# Designing a minibinder against a bacterial anti-sigma factor antagonist

The target is a bacterial anti-sigma factor antagonist. Its binding site is mostly helical, mixing hydrophobic patches with polar and charged residues.

Target sequence: MPHEFSCAVSYATGRIALPADGVQPVTSTSFSVTIRQAGEVSLLDVTGRLTTFESGALRDCISRLLKQGRKKIVLGLSGLQYLDSSGIGELARTYVSVVKQGGEMKVVGLSSKIEEILKITKLYQVLPEFPDEQTALQSFPESRDKSRS

Starting 67-residue minibinder: SPEAPLEKLRKILLDFREAFLSGAAEKEINERKKGYSEETKKEIRSTLQFFKENINEFVDATLKDLD

This is the structural model for those sequences.
Amino acid sequence: MPHEFSCAVSYATGRIALPADGVQPVTSTSFSVTIRQAGEVSLLDVTGRLTTFESGALRDCISRLLKQGRKKIVLGLSGLQYLDSSGIGELARTYVSVVKQGGEMKVVGLSSKIEEILKITKLYQVLPEFPDEQTALQSFPESRDKSRS
Amino acid sequence: SPEAPLEKLRKILLDFREAFLSGAAEKEINERKKGYSEETKKEIRSTLQFFKENINEFVDATLKDLD
Repeated sequence: MPHEFSCAVSYATGRIALPADGVQPVTSTSFSVTIRQAGEVSLLDVTGRLTTFESGALRDCISRLLKQGRKKIVLGLSGLQYLDSSGIGELARTYVSVVKQGGEMKVVGLSSKIEEILKITKLYQVLPEFPDEQTALQSFPESRDKSRS
Repeated sequence: SPEAPLEKLRKILLDFREAFLSGAAEKEINERKKGYSEETKKEIRSTLQFFKENINEFVDATLKDLD
């Protein structure tokens, strides 16, 4: 049964909450990862912006999951509004972390522009995209779970 | 085993760096952006600028994590 777990990290470097009468919003997070569990698979719903200021937040969430033995990852990227060069590096290094633990990382919800960025960097070749969450979940081999010893 | 997918990533990163340094990656990117919105073109230009400035650092940092 899926559990929702938020792994929100706010990096307000260079951006400080201004007084309300200065037309500034009170910001609590510019990037968040919400974690849901579906059997052996962890579903990470990424929202907001993945930039230099948020670098490391996704890796921290993944590191905690890996320490718990959770090695089957689906990244939901439909809420990802912006991805710069630092975020591309974060995705690549997150993939490395998962694979080094013997896991797999898959993606759903790519916008056409994020998809093109992943194709340009060739990371699309190691981040299998699926049309939806259910298809991604079904892509994990059942025999691998049963053959664990 | 984790060795095979990590070696695939290593090859991808090295091939990407070579394609970028040779100019092949930029040629492919320039052809692909013809039909894109102005917002998408801006992101592609930013990505190209990142790699002009940082290709070795990007690849080396990721390869270091592989080790």

All structures and binding effects here are computed, and none has been checked by experiment. Each variant mutates the incumbent, the best binder so far, and is compared with it.

## 1. T62→V

T62, in binder helix 3, rests against target A92. What does swapping its hydroxyl for a methyl do?

Prediction: Modeled affinity increases, and this variant becomes the incumbent. V62 keeps the contact, and binder E43 gains one with target Y82. Valine may suit the nonpolar alanine better.

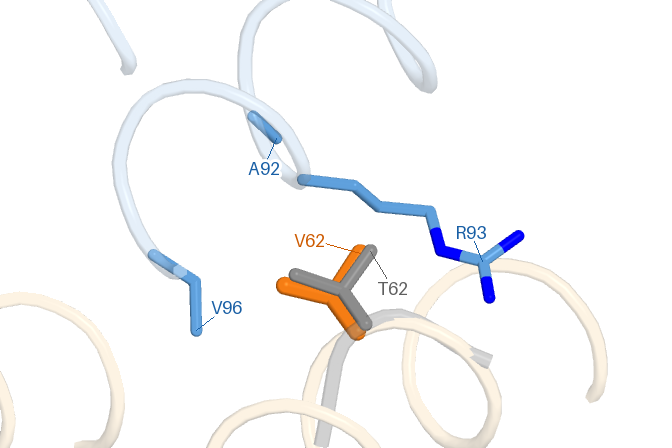
T62→V near target A92, R93 and V96, with the old side chain gray, the new orange and target residues blue. In every panel, a dashed line is a polar contact in that particular model; the text goes by what most predictions agree on, which may be fewer bonds.

## 2. L9→H/Y36→P/F51→Y/L66→R

Binder L9 touches target Y95 and V126, Y36 hydrogen-bonds to target E116, and F51 and L66 meet target T121 and V96, respectively. What if all four change?

Prediction: Binding is predicted to weaken greatly. No reliable pose emerges, so contacts cannot explain the result, though making three hydrophobic positions more polar may contribute.

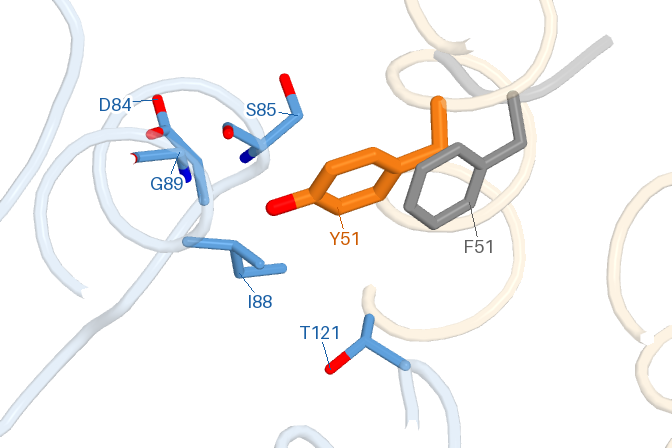
F51→Y, laid onto the earlier pose, near target S85, I88 and T121.

## 3. L9→K

How does lysine fare in helix 1, where L9 meets target Y95 and V126?

Prediction: It is expected to hurt. K9 finds no stable partner and the binder sits differently, suggesting that this hydrophobic patch accommodates charge poorly.

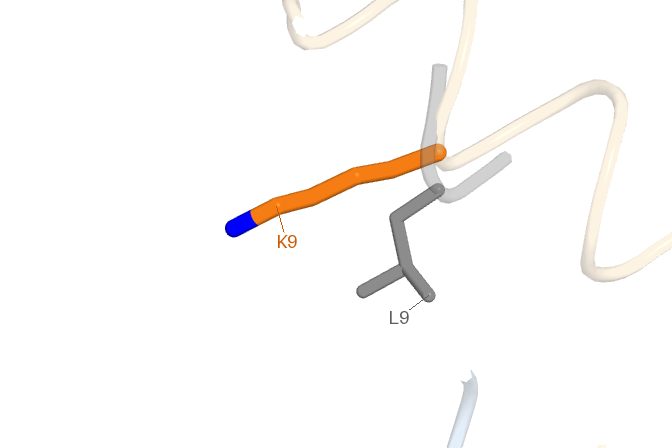
L9→K, with the old binder laid onto the new pose.

## 4. F16→W/E39→L/A61→L/D65→N

Binder F16 touches target T121 and K122, E39 pairs with target K113, A61 grazes target R93, and D65 forms salt bridges with target R59 and R93. What follows from adding bulk and removing two acids?

Prediction: Modeled affinity decreases. W16 hydrogen-bonds to the target's I120 backbone, but those salt bridges disappear, as do binder K8's contacts. No single mutation can be blamed.

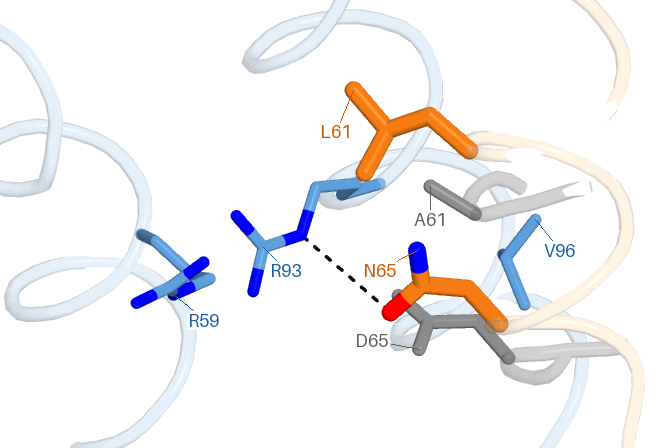
D65→N/A61→L near target R59, R93 and V96.

## 5. F51→I

F51, in helix 3, lies against target T121. Does its ring matter?

Prediction: Expected binding is about the same, so the incumbent stays. I51 meets target S85 and I88 instead, perhaps replacing the lost packing.

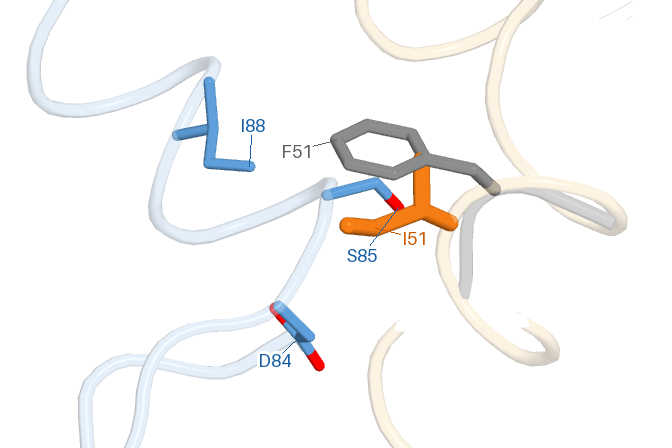
F51→I near target D84, S85 and I88, with the old binder laid onto the new pose.

## 6. F58→R

Farther along helix 3, F58 covers target I88 and G89. What does a positive charge do here?

Prediction: Modeled affinity hardly moves. R58 contacts target S86 instead, its flexibility possibly keeping the charge in water.

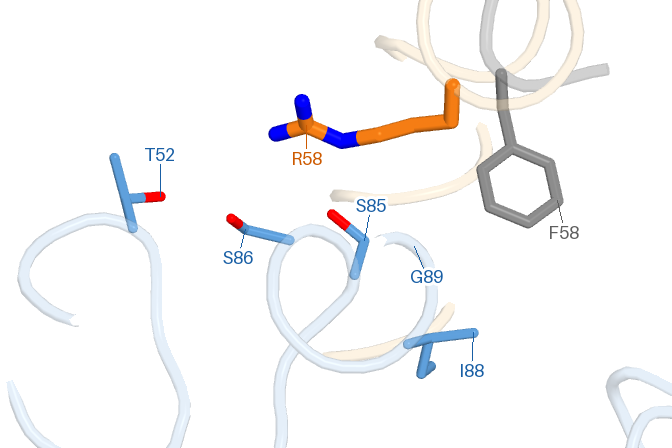
F58→R near target S86, I88 and G89.

## 7. D65→V

D65, late in helix 3, pairs with target R59 and R93. What happens without its charge?

Prediction: Binding is expected to hold steady. V65 touches target R93 and V96 and keeps the backbone hydrogen bond to target K100. Nonpolar contact may offset the lost salt bridges.

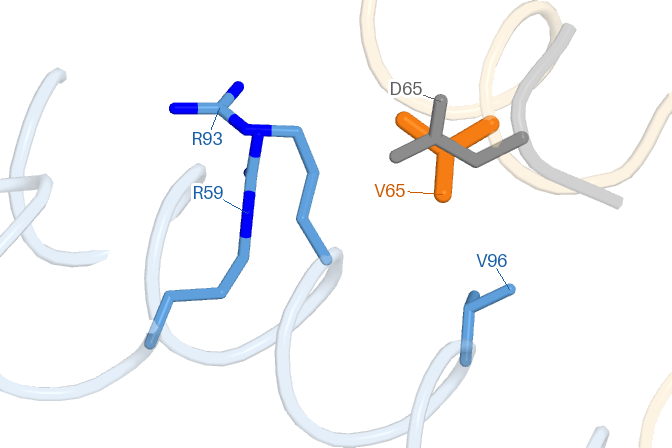
D65→V near target R59, R93 and V96.

## 8. L6→F/K8→S/E39→M/F51→L

Binder L6 contacts target V96, V99 and K100, while K8 hydrogen-bonds to the target's Q125 backbone. Binder E39 and F51 meet target K113 and T121, respectively. How does replacing them together turn out?

Prediction: The combination is predicted to impair binding. F6 loses target V96, S8 and M39 make no lasting contact, and L51 shifts to target S85 and I88. The helix 1 losses are plausible causes, but neither is isolated.

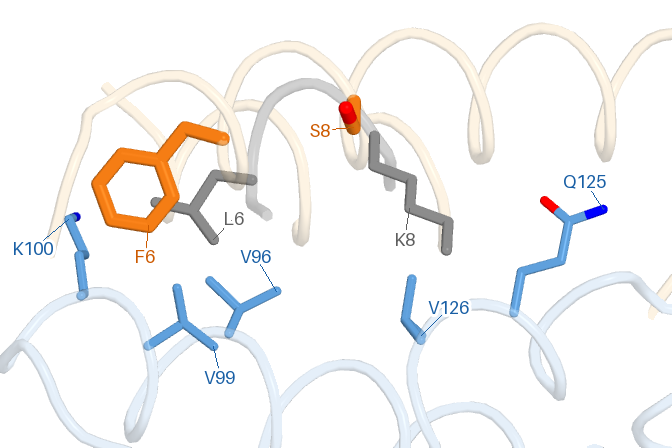
L6→F/K8→S near target V96, V99, K100 and Q125.

## 9. F58→L

What if leucine replaces the ring over target I88 and G89?

Prediction: Computed affinity stays similar. L58 retains both contacts and adds target S85, so a smaller hydrophobic group seems sufficient.

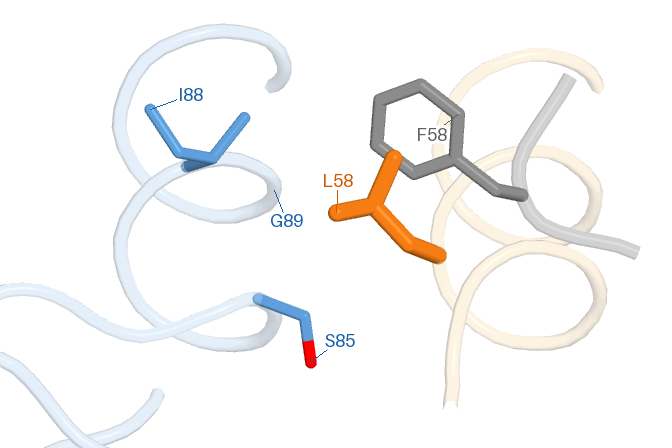
F58→L near target S85, I88 and G89.

## 10. F58→I

And how does isoleucine, branched nearer the backbone, fare beside target I88 and G89?

Prediction: Little change in binding is expected. I58 touches only target S85, suggesting that the original contacts are dispensable.

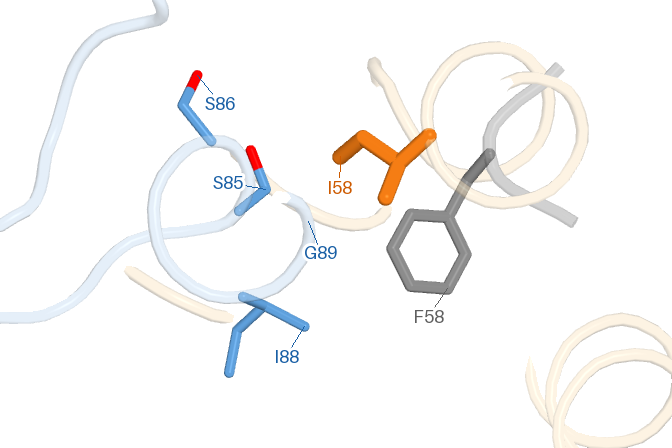
F58→I near target S85, I88 and G89.

## 11. P2→H

P2, at the start of helix 1, brushes target V99. Does histidine make a difference?

Prediction: Modeled binding is essentially unchanged. H2 also just skims that valine, so the position is probably peripheral.

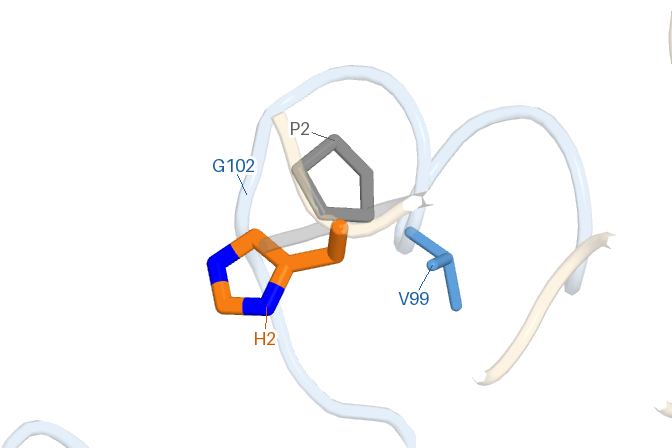
P2→H near target V99 and G102, with the old binder laid onto the new pose.

## 12. L6→Y

One turn along, L6 nestles among target V96, V99 and K100. What does tyrosine do there?

Prediction: It is predicted to weaken binding. Y6 keeps only target V99, and binder D65 loses its salt bridge to target R59. The long, flat ring probably fits less well than leucine.

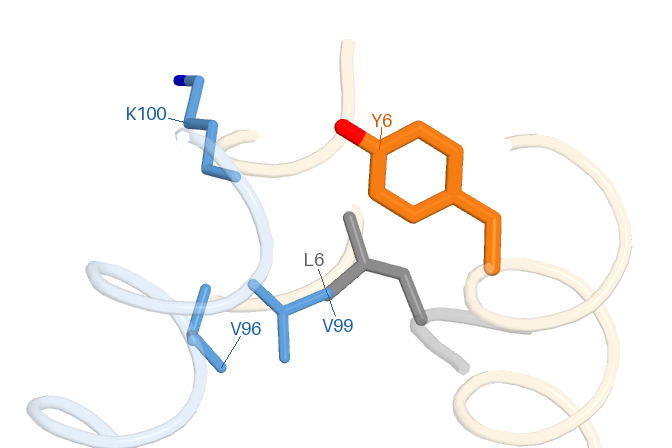
L6→Y near target V96, V99 and K100.

## 13. F50→D

F50, in helix 3, leans on target S85. What happens when a small acid replaces the ring?

Prediction: Modeled affinity increases sharply, giving a new incumbent. D50 hydrogen-bonds to both the backbone and side chain of target S85, and binder S46 gains a hydrogen bond to target Y82. S85 begins a target helix, where exposed backbone NH groups typically welcome a carboxylate. That likely outweighs repulsion from nearby target D84.

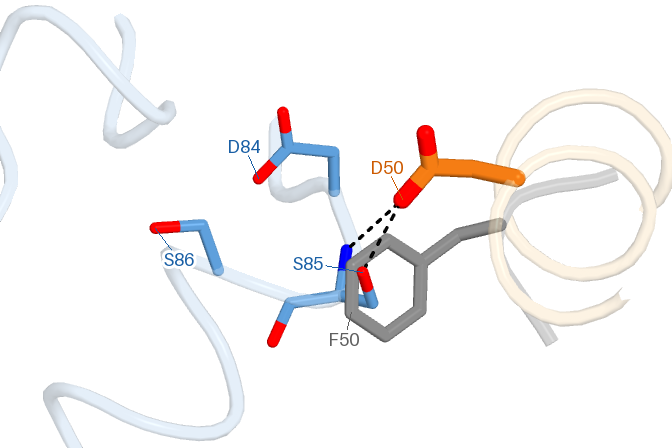
F50→D near target D84, S85 and S86, with the old binder laid onto the new pose.

## 14. L6→F/K8→Y/L66→D/D67→E

Binder L6 and L66 both contact target V96 and K100, K8 holds target Q125 and V126, and terminal D67 grazes target K100. What comes of changing both ends of the binder?

Prediction: The set is expected to hurt badly. F6 retains only target V96, Y8 only target V126, and D66 and E67 disengage. An acid facing valine may be costly, though the mutations' effects cannot be separated.

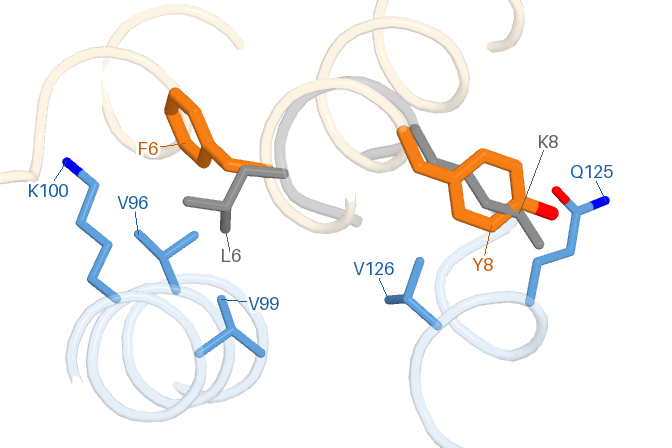
L6→F/K8→Y near target V96, V99, Q125 and V126.

## 15. F16→R

F16, in helix 1, now touches target I120 and T121. How does arginine compare?

Prediction: It is predicted to strengthen binding and is carried forward. R16 hydrogen-bonds to the target's I120 backbone and lies along its T121 and K122. Binder D15 gains a salt bridge to that lysine, perhaps easing repulsion between the two positive charges.

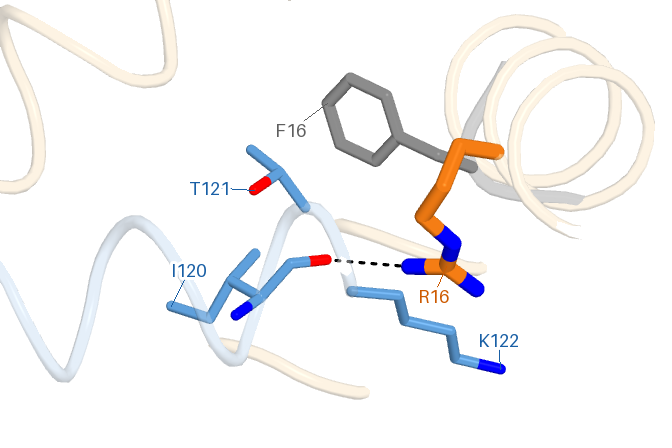
F16→R near target I120, T121 and K122.

## 16. E43→D/F58→V/V62→T/L66→I

Along helix 3, E43 pairs with target K113, F58 covers target I88, G89 and A92, V62 meets target A92 and R93, and L66 touches target V96. What do these substitutions, including a return to threonine, do together?

Prediction: They are predicted to improve binding, and all four enter the incumbent. D43 keeps the salt bridge and adds target Y82, V58 moves to target S85, and T62 and I66 keep their partners. Binder S46 and N54 gain hydrogen bonds to target Y82 and S85, respectively. These may explain the gain, which belongs to the whole set.

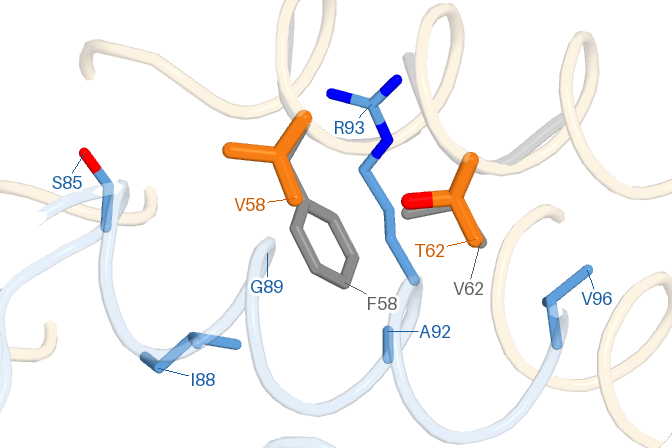
V62→T/F58→V near target S85, I88, A92 and R93.

## 17. D65→W

Binder D65 now pairs with target R93 and touches target V96. What does a large aromatic group do here?

Prediction: Expected affinity is about level, and the incumbent stays. W65 lies against target R59 and R93 and keeps the backbone bond to target K100. Packing against arginines may compensate for the missing charge.

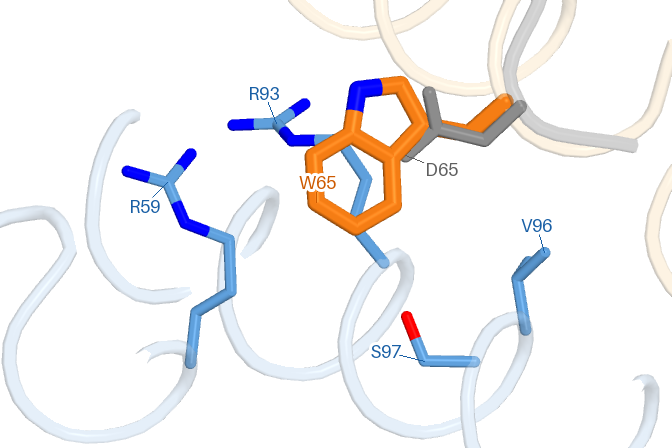
D65→W near target R59, R93 and V96.

## What this target wants from a binder

The best design is variant 16, predicted to bind far more strongly than the start. Its net mutations are F16→R/E43→D/F50→D/F58→V/L66→I.

Final sequence: SPEAPLEKLRKILLDRREAFLSGAAEKEINERKKGYSEETKKDIRSTLQDFKENINEVVDATLKDID

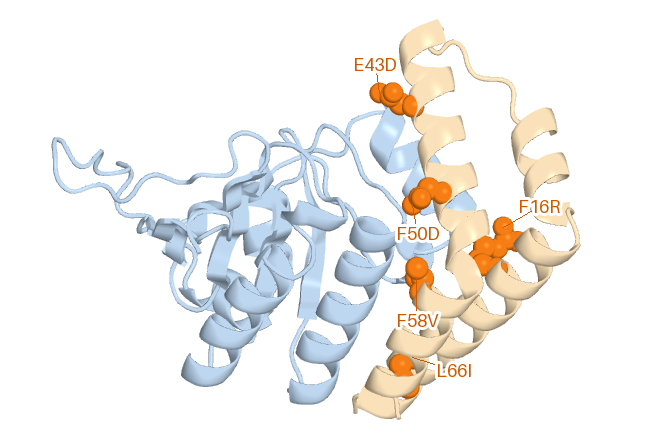
The final complex, with the target pale blue, the binder pale orange and side chains that differ from the start as orange spheres.

The predictions favor side chains that hydrogen-bond to the target's backbone: above all aspartate at binder position 50, facing target S85, and then arginine at 16, facing target I120. They also favor leucines at binder positions 6 and 9, against target Y95, V96 and V99.

With less direct evidence, they support keeping binder K8 by target Q125, an acid at 43 by target K113, and an aliphatic residue at 66 by target V96. Binder positions 58 and 65 tolerate varied chemistry, 2 accepts histidine, and 51 accepts isoleucine. At 62, valine is favored as a single mutation, although the best design carries threonine.

The predictions disfavor lysine at binder position 9 and tyrosine at 6. Phenylalanine at 6 and charge at 66 are also suspect, though they appear only in combinations.